Designing a minibinder against 5-formyltetrahydrofolate cyclo-ligase

The surface this binder covers is largely made of loops, with exposed hydrophobic side chains, a glycine-rich stretch of backbone and charged residues around them. It belongs to 5-formyltetrahydrofolate cyclo-ligase from Candidatus Pullichristensenella excrementigallinarum, and the binder is a 64-residue chain that lays two helices across it. Every structure and every verdict on binding here comes from computation, not measurement.

Target sequence: MIARQAESWEKSYLLLSDRGIRRAFFALPEWEAAKAIFCYVSVGREPDTREILGAALRAGKRVAAPRCLEKGKMLPHWIHSPDALVPARFGLWEPAEDAPEALPEEIDLAIVPCVAADRRGFRLGHGGGYYDRYLGKLHCPRICLCRGRALLECVPAEEFDLRMDVILTEEEPLRF

Starting binder: MKVELTEKERDMLLAFFADIERKYLYYMELPDDGSEEQESVLEDLTEAFENFARKALKILRGEQ

In silico complex, binder last:
Amino acid sequence: MIARQAESWEKSYLLLSDRGIRRAFFALPEWEAAKAIFCYVSVGREPDTREILGAALRAGKRVAAPRCLEKGKMLPHWIHSPDALVPARFGLWEPAEDAPEALPEEIDLAIVPCVAADRRGFRLGHGGGYYDRYLGKLHCPRICLCRGRALLECVPAEEFDLRMDVILTEEEPLRF
Amino acid sequence: MKVELTEKERDMLLAFFADIERKYLYYMELPDDGSEEQESVLEDLTEAFENFARKALKILRGEQ
Repeated sequence: MIARQAESWEKSYLLLSDRGIRRAFFALPEWEAAKAIFCYVSVGREPDTREILGAALRAGKRVAAPRCLEKGKMLPHWIHSPDALVPARFGLWEPAEDAPEALPEEIDLAIVPCVAADRRGFRLGHGGGYYDRYLGKLHCPRICLCRGRALLECVPAEEFDLRMDVILTEEEPLRF
Repeated sequence: MKVELTEKERDMLLAFFADIERKYLYYMELPDDGSEEQESVLEDLTEAFENFARKALKILRGEQ
């Protein structure tokens, strides 16, 4: 019931905000400079990353996507095309198990999902803890894609939660 | 007294329940065989629900 009503209202908003976020993303100097990106593969209501993944591969950038393991652990793995993604748990798409692992020092831009974010640079994830456990290993910019309606006054932040370098909405980047 | 959700709180709840529904439907499509895979998927679903619900309730209560 609630999900059907939400889909009825929000379809145009999701599409328009996806377009705005992509336009803003491709204008970032971080996108231009990056040679090796780590990017989530969007599902459900997440800001769409399919064009970002495709554009990165067409531009000759290396692209890594997450593969989820047990206990909230995930590791990035390199993909050579979108067709290298395989079905995984919960309707996700992930690199194959034998895809080469992308090491944190090889990644020069990370693109991260959220359910919500705030103006302090913190994100609320989906509860599995996958990004929370991994992102501390990176030494590159961390950009969280966030719809404007998902930008809250405050999200709960735990002691070890990381602040993003950019919260990117369809309007303008929030830099931290 | 009437309880109202802000637009942003409503969007957060919709995102939460849409995500949980997707995971639950995946779980329901698995064979009901008591396998390690079935148990592991249920554990992941349960953990995601509990962790997100805890944080969502803090937001709805105005807690930090």

Each design mutates the running best, initially the starting binder, and is compared with it.

1. E7->P, D19->S, Y26->A and F52->Y together give a far poorer predicted binder, with no reliable placement on the target. The original residues met the target's R149, H126, R89/F90 and V115/L124, respectively. Proline can disrupt a helix and alanine gives up an aromatic face, but no single mutation can be blamed.

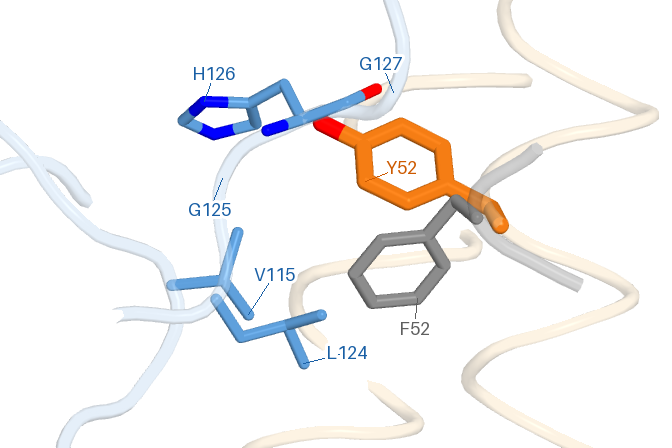
F52->Y overlaid on the earlier pose near target V115, L124 and H126, with the old side chain gray, the new one orange and target residues blue. These views use one predicted model apiece and draw its polar contacts as dashes; a bond that most other predictions lack is treated as absent in the text.

2. With K8->D in helix 1, predicted affinity falls. Lysine lay against the target's L151 and L152 and hydrogen-bonded to the L151 backbone. Aspartate, too short and unable to donate that bond, keeps only L152. The binder's E7 also loses its salt bridge to target R149.

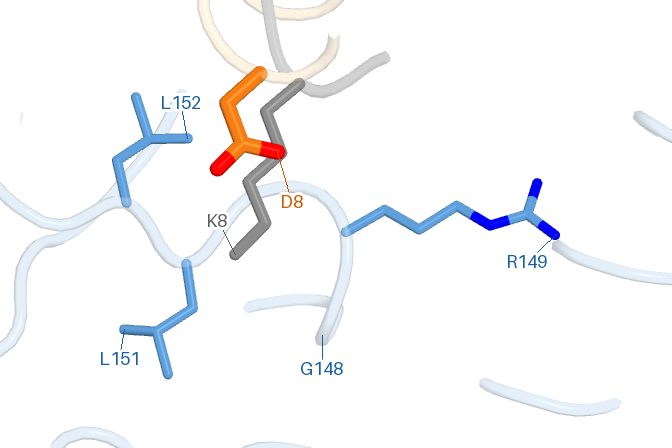
K8->D beside target R149, L151 and L152.

3. R22->E, in helix 1, is expected to make a weaker binder. Arginine touched the target's V43 and hydrogen-bonded to the backbone of F90. Glutamate reverses the charge and cannot act as that donor, which may be why the complex no longer settles into a trustworthy arrangement.

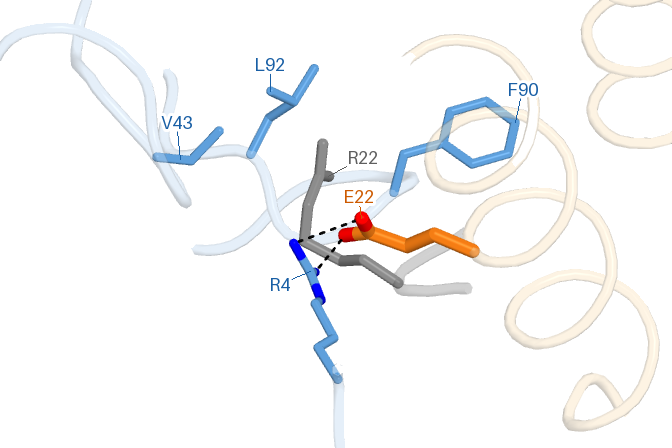
R22->E near target V43 and F90.

4. Combining A18->D, E29->S, Q38->E and V41->A lowers predicted affinity sharply and leaves the docking uncertain. Binder A18 sat against target R45, and V41 against R89 and F90; the other two had no consistent contact. Crowding at 18 or lost packing at 41 could each contribute.

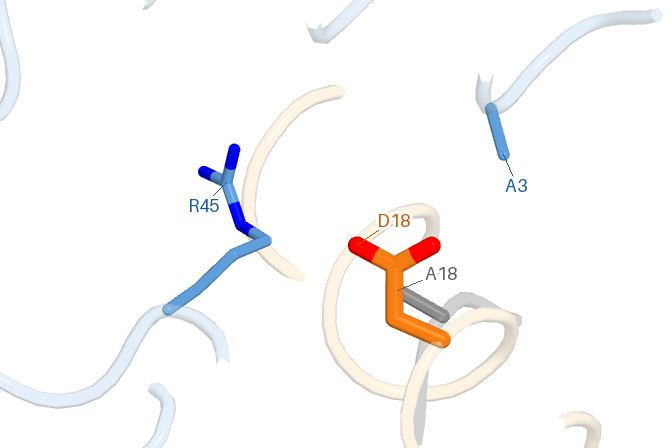
A18->D overlaid on the earlier pose near target A3 and R45.

5. K23->I with Y26->Q is a much poorer predicted binder, and has no dependable pose. Both original helix 1 side chains rested on the target's F90, the tyrosine also on R89. Replacing a long aliphatic stem and a ring together probably leaves F90 poorly covered.

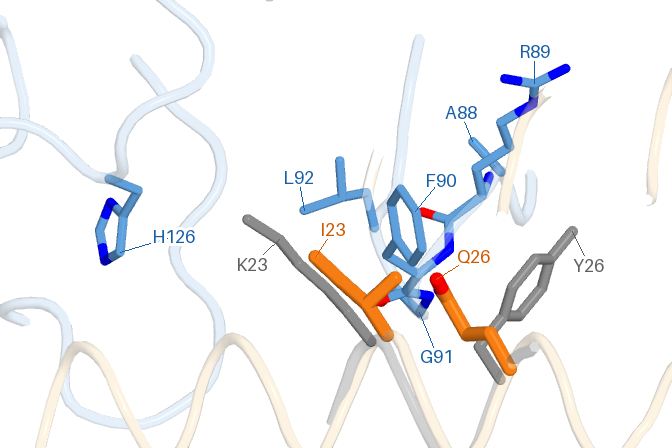
K23->I and Y26->Q overlaid on the earlier pose around target R89 and F90.

6. Predicted affinity drops with L14->A. This helix 1 leucine reached A6 in the target's N-terminal helix, a gap that a methyl group probably cannot span. The placement becomes too uncertain to check that explanation.

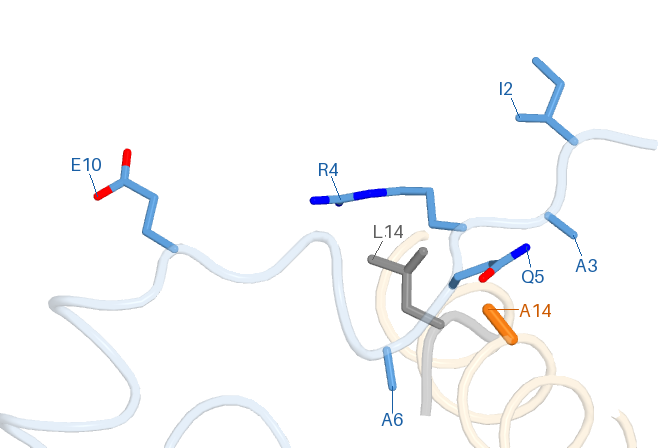
L14->A near target I2, A3 and A6.

7. K23->Q, E37->D, F52->R and K58->Y yield what is expected to be a weaker binder, again without a credible pose. The old residues touched target F90, R89, V115/L124 and P156, respectively. Putting arginine's charge against valine and leucine looks costly, though it is not tested alone.

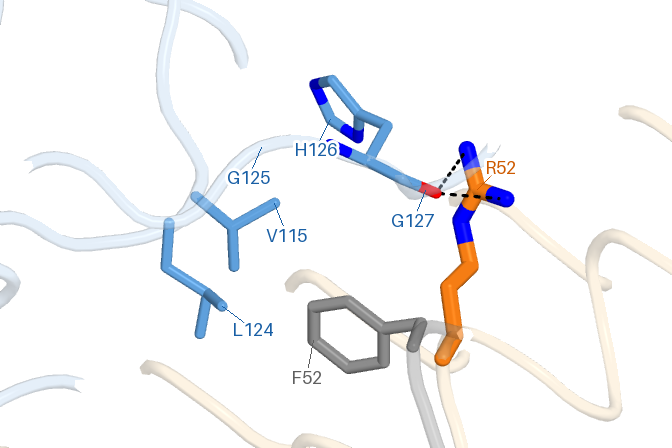
F52->R near target V115, L124 and H126.

8. N51->Y, in helix 2, makes a better predicted binder and becomes the running best. Asparagine hydrogen-bonded to the target's G127 backbone. Tyrosine bonds to the G125 backbone instead and lies along G125, H126 and G127, where the glycines plausibly let a flat ring come close. Binder K55 gains a hydrogen bond to the target's P156 backbone, although binder E7 loses its salt bridge to target R149.

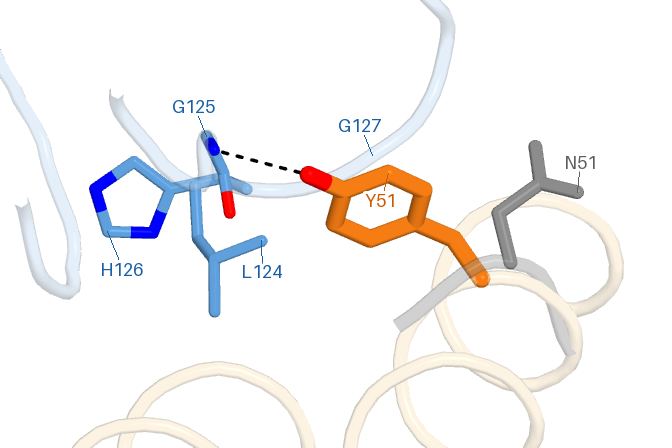
N51->Y along target G125, H126 and G127.

9. D19->Y sends predicted affinity steeply down. Aspartate in helix 1 lay against the target's H126, and with tyrosine there the binder cannot be placed with any certainty. The large, rigid ring may simply not fit.

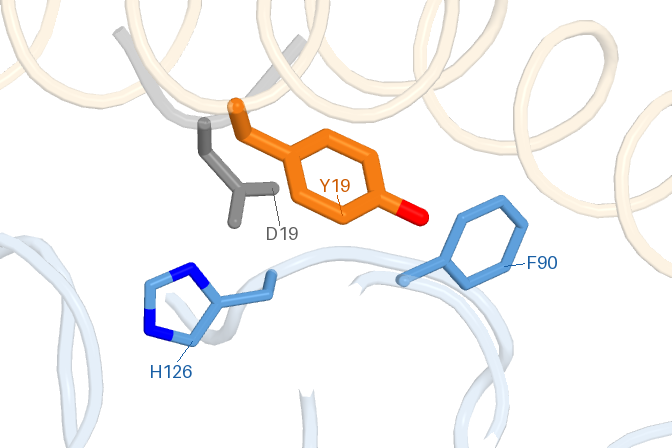
D19->Y overlaid on the earlier pose near target F90 and H126.

10. After F16->Q, predicted affinity is essentially unchanged, and the mutation is not kept. Glutamine touches the target's V115 and L124 just as the helix 1 phenylalanine did, and binder M12 and Y51 gain contact with L124. A ring seems dispensable here.

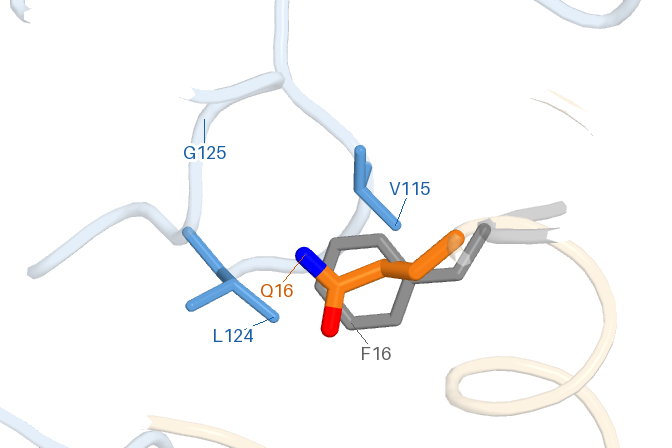
F16->Q beside target V115 and L124.

11. Y51->W is a poorer predicted binder. Tryptophan still covers the target's G125 to G127 and even reaches L124, but the hydrogen bond to G125 is gone, and binder K55 no longer rests against target P156. Tyrosine's well-placed hydroxyl appears to be worth more than extra ring surface.

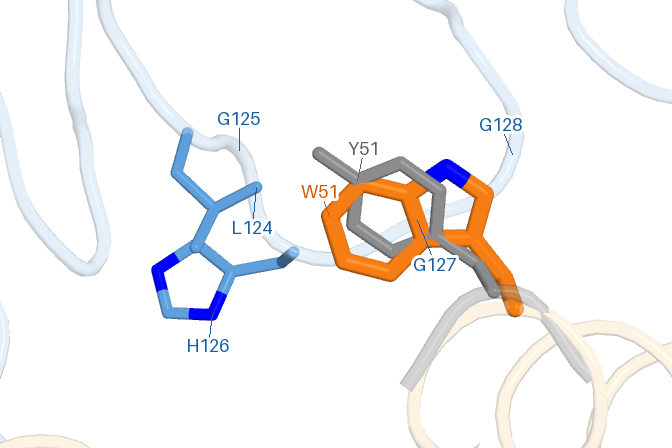
Y51->W along target L124 to G128.

12. The set R10->E, D11->G, Y26->P and Y51->H is expected to bind far more weakly, and its position on the target is unresolved. It removes the tyrosines that covered target R89/F90 and G125 to G127; the binder's R10 and D11 made little or no contact. Glycine and proline may also destabilize helix 1, so the causes cannot be separated.

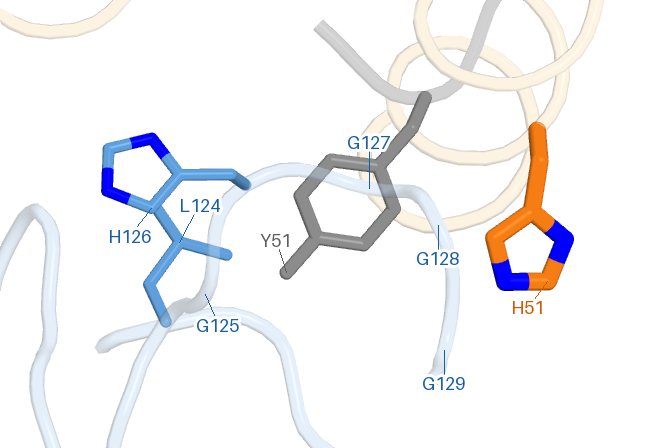
Y51->H near target G125, H126 and G127.

13. K55->Y, in helix 2, brings a large fall in predicted affinity, with no convincing pose. Lysine laid its stem against the target's L124 and P156, hydrogen-bonded to the P156 backbone and formed a salt bridge with E158. Tyrosine lacks the charge and flexibility that this combination seems to need.

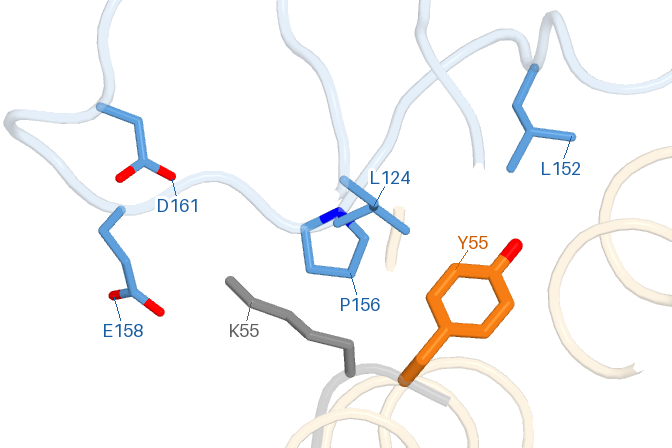
K55->Y overlaid on the earlier pose near target L124, P156 and E158.

14. K58->I leaves predicted affinity about level and is not carried forward. One helical turn from position 55, isoleucine keeps the contact with target P156 but gives up lysine's salt bridge to E158. That charge pair appears to add little.

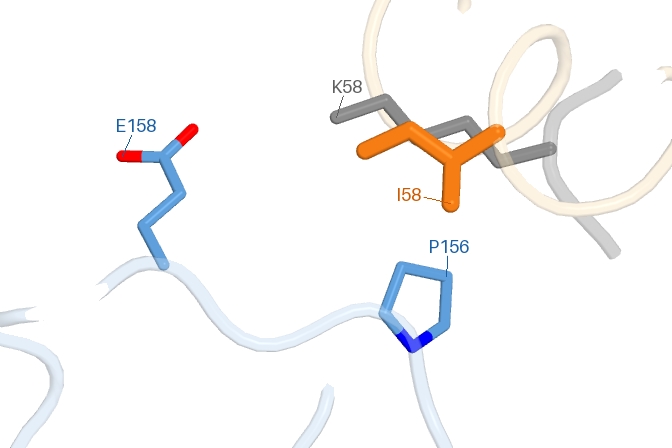
K58->I beside target P156 and E158.

15. With A48->S in helix 2, predicted affinity rises, giving a new running best. Both side chains only graze the target's H126, so local contacts do not explain the gain. Farther away, binder E7 and D11 form salt bridges with target R149 and R45, while binder K58 loses its bridge to target E158.

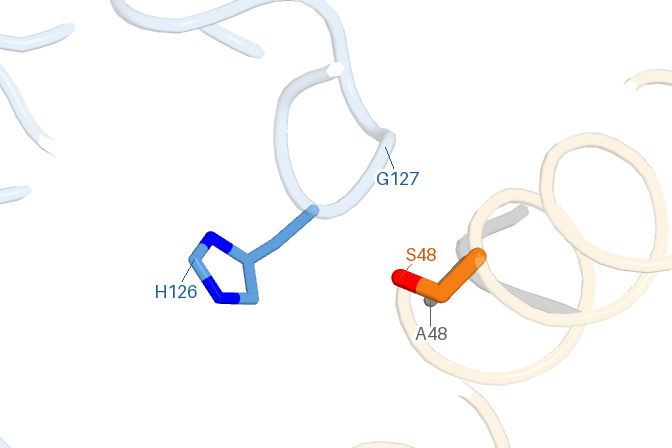
A48->S near target H126 and G127.

16. E47->A is expected to bind about as well, so the running best stands. The helix 2 glutamate had no consistent target contact, and alanine just brushes target G127. Binder S48 gains a hydrogen bond to the target's H126 backbone, while some packing against R149 and L152 slips away.

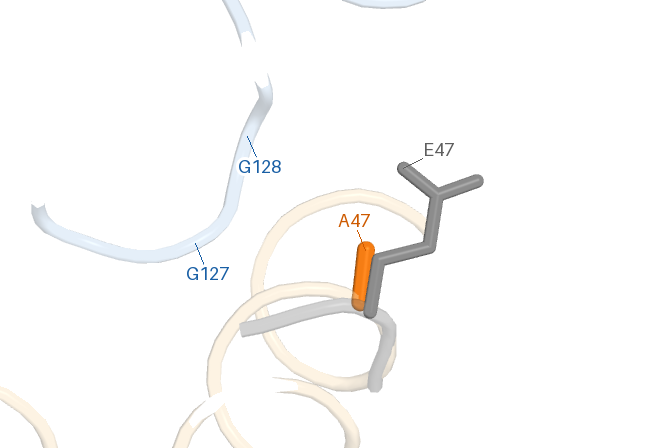
E47->A near target G127 and G128.

17. S40->E makes no real difference to predicted affinity and is set aside. In helix 2, serine's hydrogen bond to target R89 becomes a salt bridge, but binder D44 loses its own bridge to that arginine. One acidic partner seems merely to replace another.

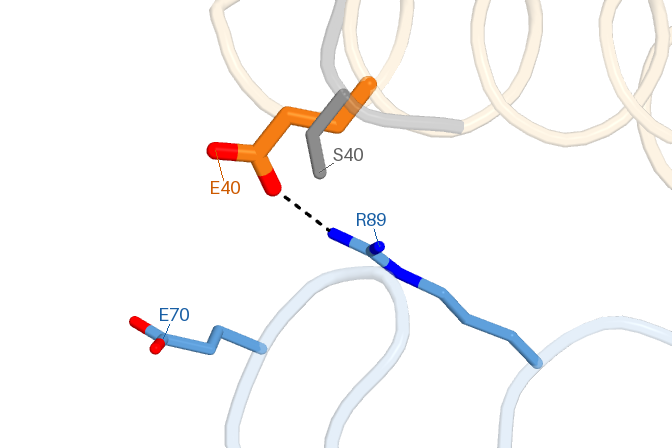
S40->E near target E70 and R89.

18. D19->I together with E47->A is expected to be a stronger binder, and both pass into the running best. Since E47->A alone was neutral, isoleucine is the likely source. It touches target H126 as aspartate did, presumably without the cost of burying a charge or fitting tyrosine's bulk. Binder M12 now reaches target A116, and the salt bridges gained in design 15 disappear.

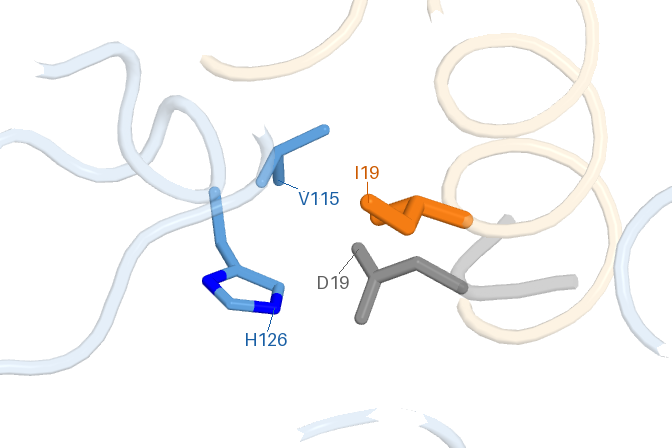
D19->I beside target V115 and H126.

19. M12->L, A15->T, F17->M and S40->D raise predicted affinity, and all are kept. Threonine hydrogen-bonds to target R45, which alanine only skimmed, and methionine at 17 reaches target I2, where phenylalanine had no lasting contact. Leucine keeps target A116 but drops L124 and L152; aspartate stays against target E70 but loses the hydrogen bond to R89. Binder E21 gains a bond to the target's I2 backbone, and binder R22 a salt bridge to the target's E7. Closer engagement of the target's N-terminal end may explain the gain, but no one mutation can take the credit.

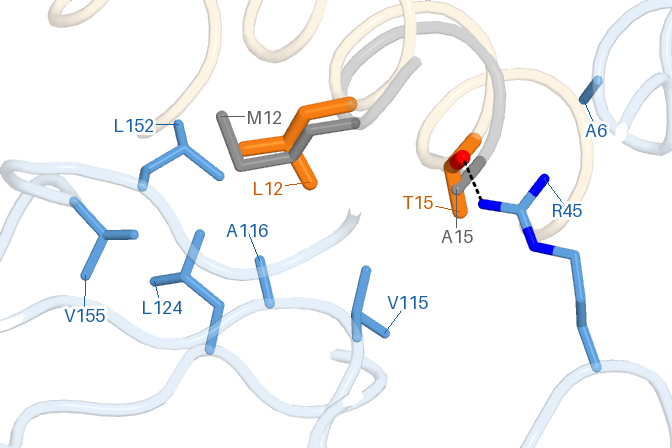
M12->L and A15->T near target R45, V115, A116 and L124.

Design 19 is the best overall, a far better predicted binder than the start, with a confidently modelled interface. It carries M12->L, A15->T, F17->M, D19->I, S40->D, E47->A, A48->S and N51->Y.

Final binder: MKVELTEKERDLLLTFMAIIERKYLYYMELPDDGSEEQEDVLEDLTASFEYFARKALKILRGEQ

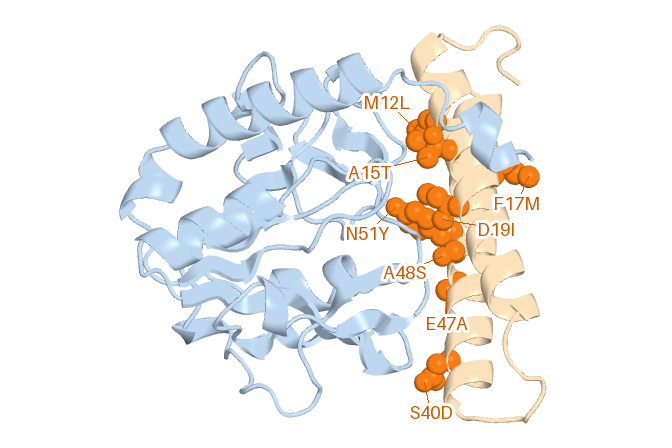
The whole final complex, with the target pale blue, the binder pale orange and side chains that differ from the start as orange spheres.

On helix 2, the predictions favor tyrosine at 51, lying along the target's G125 to G127 and bonding to its backbone, with a small serine nearby at 48. They also favor lysine at 55, which joins target L124, P156 and E158.

On helix 1, they favor long, positive hydrogen-bond donors at 8, by the target's L151 backbone, and at 22, which ends up paired with the target's E7. Aliphatic side chains suit 14, against target A6, and 19, against target V115 and H126. Binder K23, Y26 and V41 cover target F90 and F52 meets target H126, but these were changed only in groups, so the case for keeping them is less direct. The same caution applies to T15 and M17. Binder positions 16, 40, 47 and 58 tolerate the substitutions tried.

The predictions argue against acids at 8 or 22, alanine at 14, tyrosine at 19 or 55, and tryptophan at 51. Salt bridges at the edges come and go with little consistent effect, so this surface seems mainly to reward side chains that fit closely and hydrogen-bond to its exposed backbone.